The target was DNA-directed RNA polymerase subunit Rpo4, from Archaea.

Target sequence: MRWFELSEQIKKQPITIPEAKAILEKINLEQADQIQKRTLDYLSKFSKTTPENARRLVEALMKKGLTEEEAIELVNNMPKSVEEIRVFSAGWKKFLPTETVQEILNILKQT

Starting nanobody, numbered sequentially along the chain: DVQLVESGGGLVQPGGSLRLSCAASGRTFIRLEMGWFRQAPGKEREFIGAIDPIPGETYYALSEKGRFTISRDNSKNTLYLQMNSLRPEDTAVYYCAAFVLNLGGLELEYYWGQGTLVTVSS

Predicted structure:
Amino acid sequence: MRWFELSEQIKKQPITIPEAKAILEKINLEQADQIQKRTLDYLSKFSKTTPENARRLVEALMKKGLTEEEAIELVNNMPKSVEEIRVFSAGWKKFLPTETVQEILNILKQT
Amino acid sequence: DVQLVESGGGLVQPGGSLRLSCAASGRTFIRLEMGWFRQAPGKEREFIGAIDPIPGETYYALSEKGRFTISRDNSKNTLYLQMNSLRPEDTAVYYCAAFVLNLGGLELEYYWGQGTLVTVSS
């Protein structure tokens, strides 16, 4: 998340894997400890889009009624089927109408 | 667990200069991304600029016109905002902020100072 988007003093903001990767990459790797280097390797392996596109997708999903945390979980995993989305929504203890699940899939397919 | 305290605000005449300080404690200073904000009376909070963790590249809001310079002193755990050619429009409360990436929850944790008032007036 970019600083210029902060109009209020928020204390915590959940972020996507691509956003976390971009932030961690700002650290000079020769000065990073081993935990930071391993974390960057993980984030690089699982980052599937740009940080800007990831945030755009999160915002689009929230407009369909998901919480920010739910939207981030979907963007971090990029499910490709109704069945995969149903696994996530079961973890949230929510039932989503099939039409909503299809809308979610359509959003996730936009690059 | 990061604490930020701004200082250096005050009354200054148009055309003058002022250096604001933000003392940080609680975490390794050189690993913090930090920034400056201000809020003029009746206006929304405005981003001024930020400094990345070491090596410490600075960047500024697109509206910034080159009168302000951000720097850091790692030996004092202090971030600075040097303000030159001050104008009445620069009157505001100036805030220091930092964030830390918390990888356990994939979230940013933000910390804010209480602000320091700068008044630019004859």
């Amino acid at each position: 998340m970019r600083w210029f988007e902060l109009s209020e003093q928020i204390k915590k903001q959940p972020i996507t894997i691509p956003e976390a990767k971009a932030i961690l990459e700002k650290i000079n790797l020769e000065q990073a400890d081993q935990i930071q280097k391993r974390t960057l390797d993980y984030l690089s392996k699982f980052s599937k889009t740009t940080p800007e596109n990831a945030r755009r997708l999160v915002e689009a999903l929230m407009k369909k009624g998901l919480t920010e945390e739910e939207a981030i979980e979907l963007v971090n995993n990029m499910p490709k089927s109704v069945e995969e989305i149903r696994v996530f929504s079961a973890g949230w203890k929510k039932f989503l109408p099939t039409e909503t699940v299809q809308e979610i899939l359509n959003i996730l397919k936009q690059t | 667990d990061v604490q930020l305290v701004e200082s250096g605000g005050g009354l200054v005449q148009p055309g003058g200069s002022l250096r604001l300080s933000c003392a940080a404690s609680g975490r390794t200073f050189i690993r913090l991304e930090m920034g400056w904000f201000r809020q003029a009376p009746g206006k929304e909070r405005e981003f001024i600029g930020a400094i990345d963790p070491i090596p410490g590249e600075t960047y500024y809001a697109l509206s910034e016109k080159g009168r302000f310079t951000i720097s850091r002193d790692n030996s004092k755990n202090t971030l600075y905002l040097q303000m030159n050619s001050l104008r009445p429009e620069d009157t505001a409360v100036y805030y220091c902020a930092a964030f830390v990436l918390n990888l356990g929850g994939l979230e940013l944790e933000y910390y804010w100072g209480q602000g320091t008032l700068v008044t630019v007036s004859s």

All structures and binding changes described here were predicted by computation, not observed experimentally.

The first step combined four binder mutations, Met34 to Phe in CDR1 with Phe99 to Trp, Leu101 to Trp and Glu109 to Lys in CDR3, and the modelled interface deteriorated sharply. Phe99 had rested against target Trp3 and Ile23, Leu101 against target Ile15 and Ala20, and Glu109 against target Lys12, while Met34 only grazed target Trp3. The variant could not be placed reliably. Crowding by the tryptophans or repulsion between the lysines was plausible, but no single cause could be isolated. The starting design was kept.

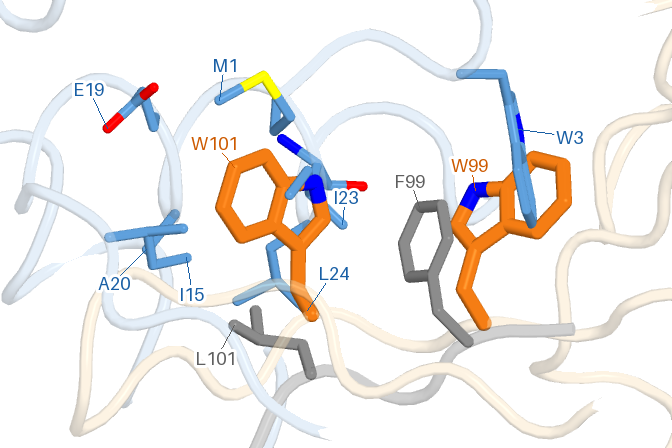
Leu101 to Trp and Phe99 to Trp overlaid on the earlier pose, with old side chains gray, new ones orange, and target residues, including Trp3, Ile15 and Ile23, blue. Here and below, any dashes link polar atoms that lie close in one sampled model; the description keeps to bonds found in a majority of the models.

Tyr110 to Leu, in CDR3, was predicted to destabilize the complex and was discarded. The tyrosine had contacted target Trp3, Leu6, Ile10 and Lys11, with a backbone hydrogen bond to Lys11 and another hydrogen bond to Gln13. No dependable pose emerged for leucine, which was probably unable to replace the broad ring and its hydroxyl in this arrangement.

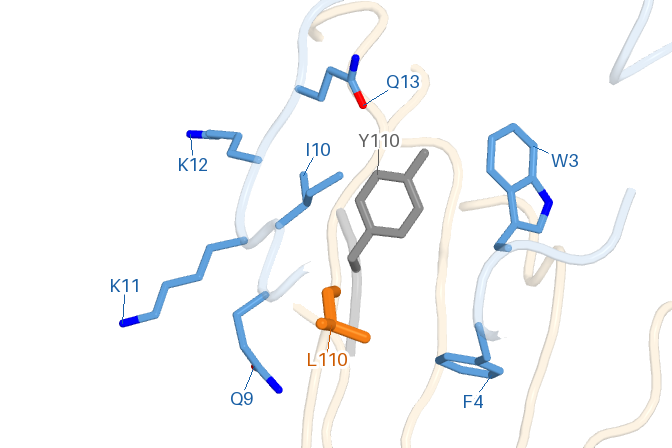
Tyr110 to Leu beside target Trp3, Ile10, Lys11 and Gln13.

With Glu107 to Ser, also in CDR3, the modelled interface deteriorated, leaving the starting design in place. Glu107 had formed a salt bridge with target Lys12. The new contacts were uncertain, but a short, neutral serine could not supply that charge pairing, which may explain the loss.

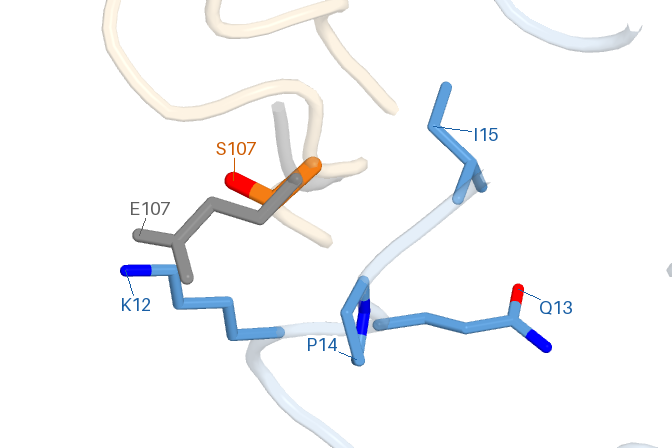
Glu107 to Ser near target Lys12 and Pro14.

Changing CDR3 Leu103 to Ile left predicted stability about the same and was not adopted. Both isomers lay against target Thr39, suggesting that this contact tolerated either branching pattern.

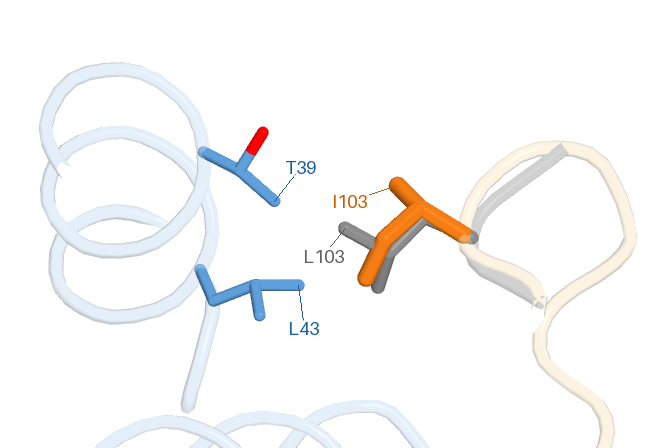
Leu103 to Ile with target Thr39 and Leu43.

The next step joined Ile30 to Val in CDR1, Pro55 to Arg in CDR2, and Gly105 to Ser and Glu107 to Ser in CDR3, and the modelled interface improved. Val30 met target Ile27 and Gln36, where isoleucine had made no lasting contact. Arg55 lost the proline's faint contact with target Asn28, Ser105 newly brushed target Lys12, and Ser107 leaned on that lysine without the former salt bridge.

The binder also shifted. Its Leu32 reached target Trp3 and Ile23, and its Glu33 reached target Arg2 while giving up a hydrogen bond to Trp3 and a salt bridge with Lys26. Binder Arg31 lost its hydrogen bond to target Gln36. New nonpolar packing may have outweighed these polar losses, although no mutation could be credited individually. All four entered the best design so far, including the serine that had been unfavorable alone.

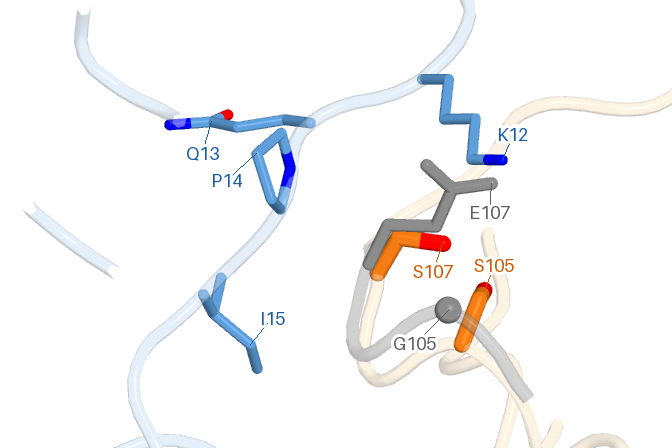
Glu107 to Ser and Gly105 to Ser along target Lys12 through Ile15.

On this background, Leu103 to Glu was predicted to destabilize the complex and was dropped. Leucine had come to touch target Leu24, Gln36 and Thr39, whereas glutamate kept only Thr39. The pose moved, restoring the polar bonds from binder Glu33 to target Trp3 and Lys26 but removing packing by binder Val30 and Leu32. A charge seemed poorly suited to this partly hydrophobic helical surface.

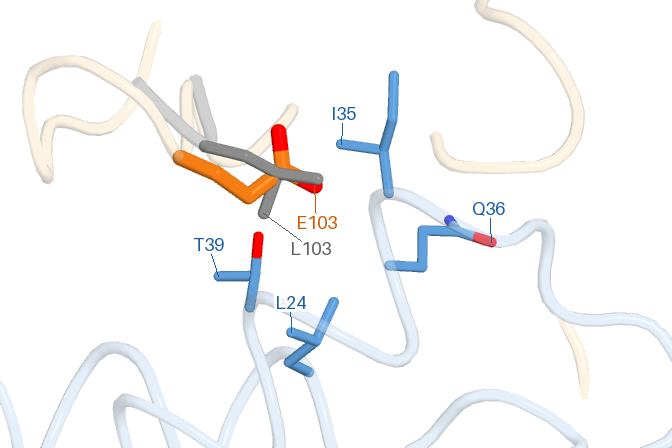
Leu103 to Glu among target Leu24, Ile35, Gln36 and Thr39.

Leu32 to Tyr, Tyr59 to Trp, Ala98 to Ile and Leu106 to Ile, spread across all three CDRs, made the modelled interface deteriorate markedly and were rejected. Leu32 had contacted target Trp3 and Ile23, Tyr59 had contacted target Arg2 and Glu5, and Ala98 had just reached target Phe4. Leu106 had touched target Leu43 and paired its backbone with target Ile15. Three enlarged side chains may have crowded the interface, but no credible arrangement was available to confirm this.

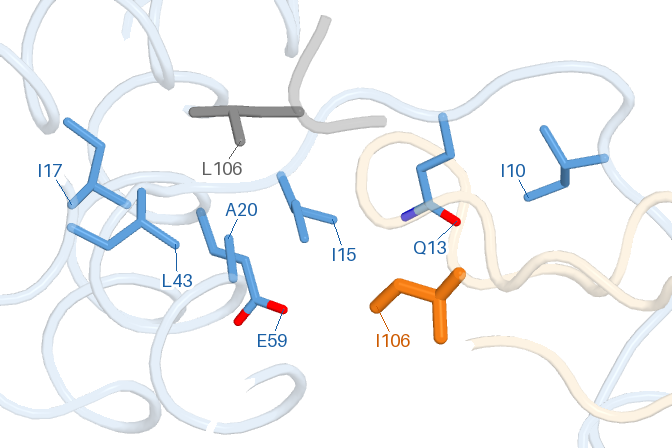
Leu106 to Ile overlaid on the earlier pose, near target Ile15 and Leu43.

Glu33 to Thr, in CDR1, was predicted to destabilize the complex severely. Glutamate had lain along target Arg2, Trp3 and Phe4, hydrogen-bonding to the backbone of the latter two. Threonine, for which the pose was unresolved, was probably too short to do the same. Glu33 stayed.

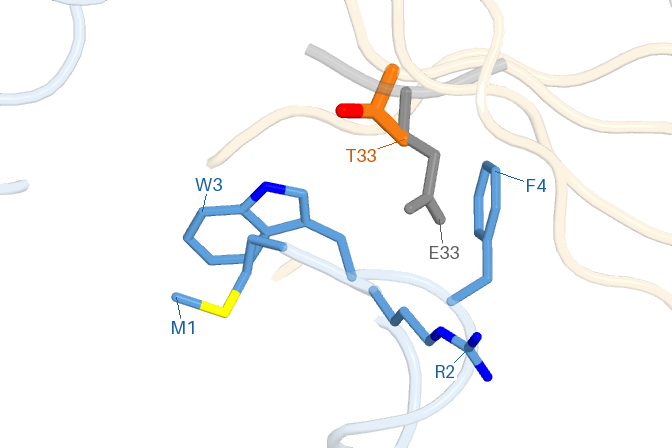
Glu33 to Thr superimposed on the earlier pose, with target Arg2, Trp3 and Phe4.

Glu33 to Ile also caused a steep deterioration of the modelled interface and was set aside. Its placement was uncertain, but a hydrocarbon side chain could not accept hydrogen bonds from the target backbone. Hydrophobic bulk therefore appeared to be no substitute for glutamate's reach and carboxylate.

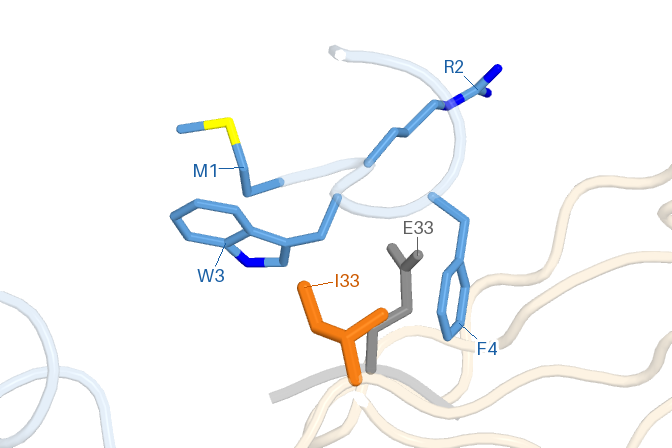
Glu33 to Ile laid onto the earlier pose, beside target Met1 through Phe4.

After mutation of CDR3 Glu109 to Trp, the modelled interface deteriorated greatly, so glutamate was retained. It had sat against target Lys12, a natural partner for an acidic residue. The variant gave no trustworthy pose, possibly reflecting lost charge attraction, the bulk of the indole, or both.

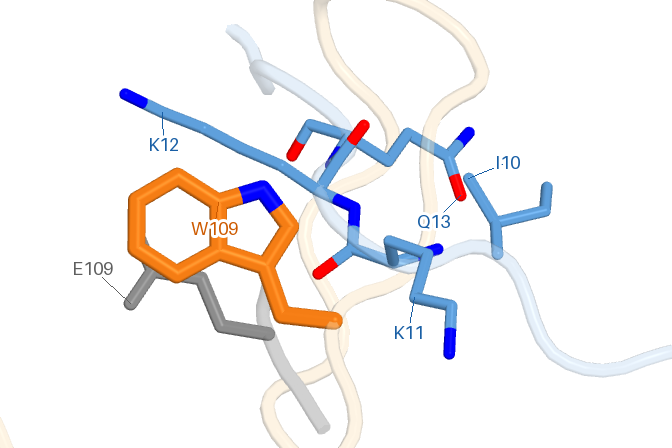
Glu109 to Trp overlaid on the earlier pose, near target Lys11 and Lys12.

Phe99 to Trp, now made alone, was predicted to destabilize the complex strongly and was not kept. The phenyl ring had nestled against target Trp3 and Phe4, while tryptophan yielded no clear binding geometry. This aromatic cluster apparently depended on ring size and shape.

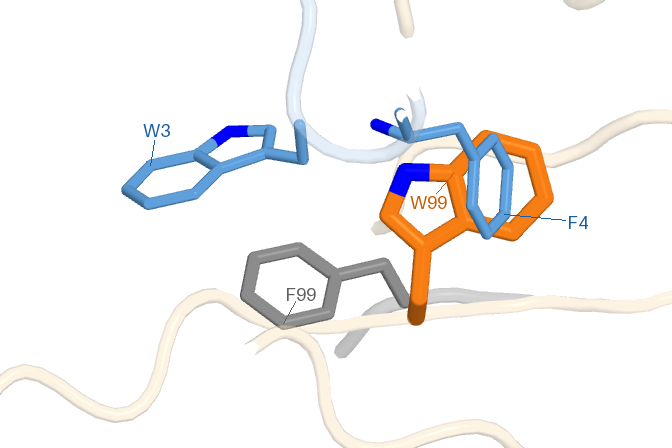
Phe99 to Trp superimposed on the earlier pose, against target Trp3 and Phe4.

A step combining Leu32 to Tyr, Glu33 to Met, Tyr59 to His and Phe99 to Tyr made the modelled interface deteriorate heavily and was abandoned. All four original residues had contacted the target stretch from Arg2 to Glu5. With the new pose undefined, the cause remained open, although loss of the Glu33 hydrogen bonds would fit the earlier single mutations.

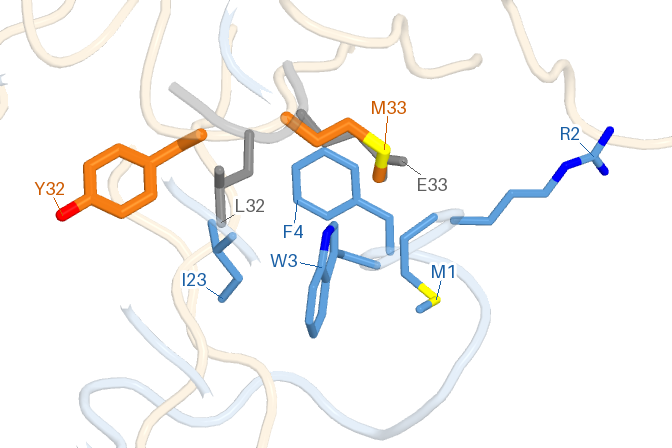
Glu33 to Met and Leu32 to Tyr laid onto the earlier pose, near target Trp3, Phe4 and Ile23.

Together, Glu33 to Arg, Phe99 to His, Leu106 to Ile and Ser107 to Arg were predicted to destabilize the complex greatly, and none was carried forward. The new contacts could not be assigned. Glu33 had adjoined target Arg2, and Ser107 target Lys12, so the arginines may have introduced repulsion. Histidine also offered a more polar ring to target Trp3 and Phe4.

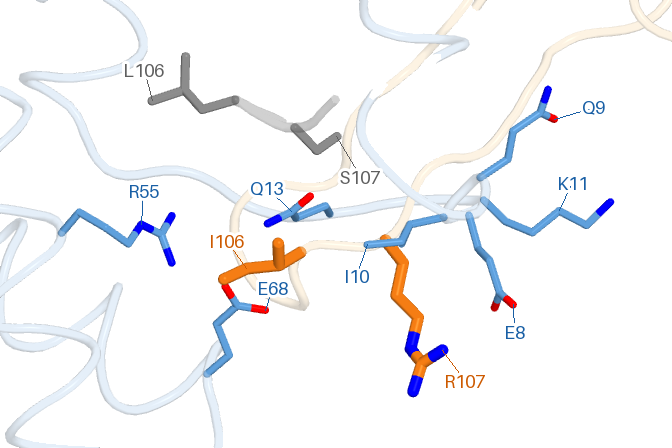
Leu106 to Ile and Ser107 to Arg overlaid on the earlier pose, with target Ile10, Lys11 and Gln13.

With Thr28 to Gly in CDR1, the modelled interface improved, and this became the best design so far. Both residues only skimmed target Ile35, and the gains arose elsewhere. Binder Arg27 and Leu103 settled against that isoleucine, and the backbone of binder Phe29 hydrogen-bonded to target Gln36, although binder Leu32 lost contact with target Trp3. Glycine's conformational freedom may have let the loop fit the helix more closely.

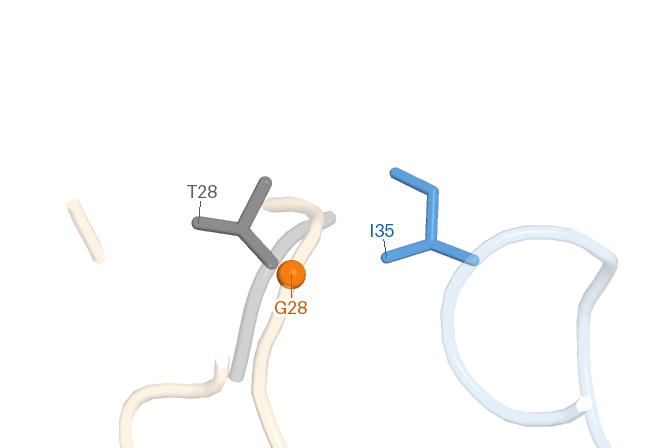
Thr28 to Gly near target Ile35.

Pro53 to Leu, in CDR2, was predicted to stabilize the complex and was carried forward. Neither residue engaged the target consistently, but the neighboring binder Ile54 gained contact with target Lys26. The benefit was presumably indirect, perhaps through release of proline's backbone constraint.

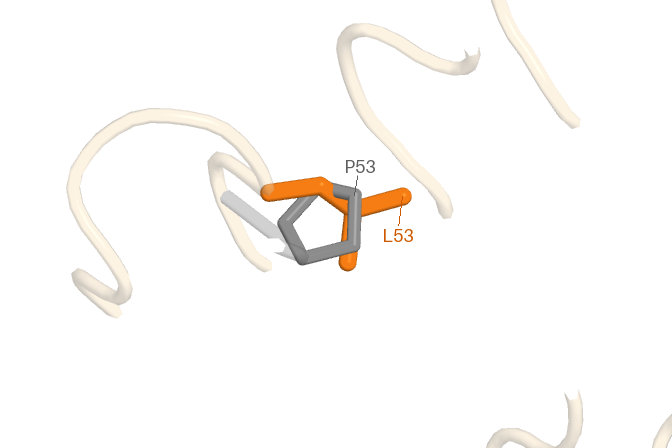
Pro53 to Leu, with no target residue near enough to be drawn.

Tyr59 to Ile, also in CDR2, left the modelled interface about as favorable as before, and tyrosine stayed. Isoleucine lost the ring's contact with target Arg2. Elsewhere, the binder traded several contacts with target Phe4 for contacts with target Trp3, which may have balanced the change.

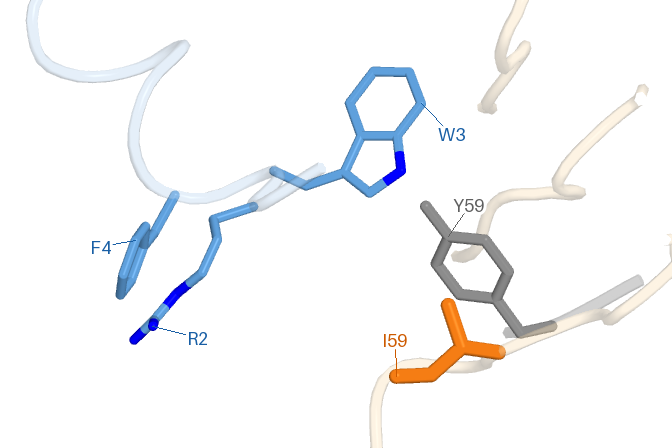
Tyr59 to Ile with target Arg2, Trp3 and Phe4.

Tyr110 to Leu, repeated on the best design so far, made little difference to predicted stability and was not adopted. Leucine lost contact with target Ser7 but preserved the packing against Phe4 and the backbone hydrogen bond to Lys11. The tyrosine had been more extensively engaged in the starting pose, which could explain why the same mutation had been costly there.

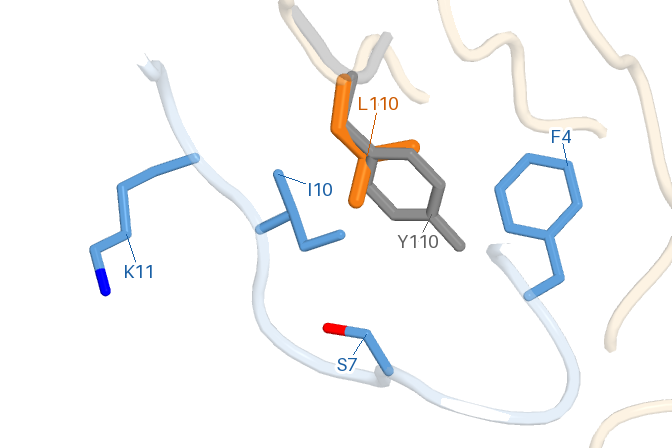
Tyr110 to Leu beside target Phe4, Ser7 and Lys11.

The best design overall carried Thr28 to Gly, Ile30 to Val, Pro53 to Leu, Pro55 to Arg, Gly105 to Ser and Glu107 to Ser. Its interface was modelled with confidence and had improved greatly over the start.

Final sequence: DVQLVESGGGLVQPGGSLRLSCAASGRGFVRLEMGWFRQAPGKEREFIGAIDLIRGETYYALSEKGRFTISRDNSKNTLYLQMNSLRPEDTAVYYCAAFVLNLGSLSLEYYWGQGTLVTVSS

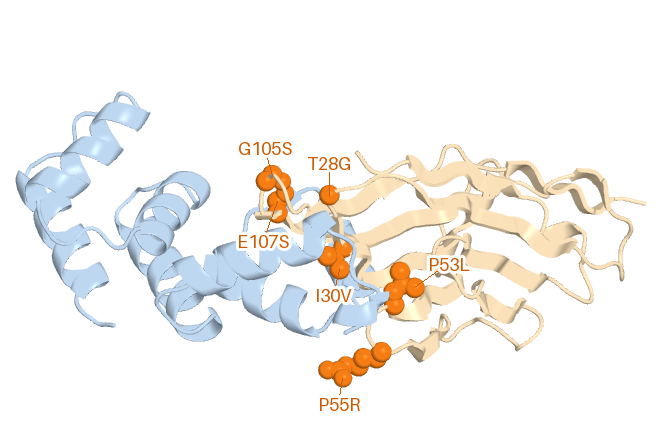
The final complex, with the target pale blue, the binder pale orange and side chains differing from the start as orange spheres.

The predictions favored a binder that held target Trp3 and Phe4 with glutamate at position 33 and phenylalanine at 99, supported by framework Phe37 and Phe47. In CDR3, the backbones of residues 106, 108 and 110 paired with target Ile15, Gln13 and Lys11, Glu109 formed a salt bridge with target Lys12, and Leu101 covered target Ile15, Ala20 and Ile23. Binder position 103 suited an aliphatic side chain, while 59 and 110 tolerated one in the final background.

Predicted gains came from Gly28, Leu53 and the combined step that shifted the pose, largely at positions with little initial target contact. The predictions argued against threonine or isoleucine at binder position 33, tryptophan at 99 or 109, and a negative charge at 103.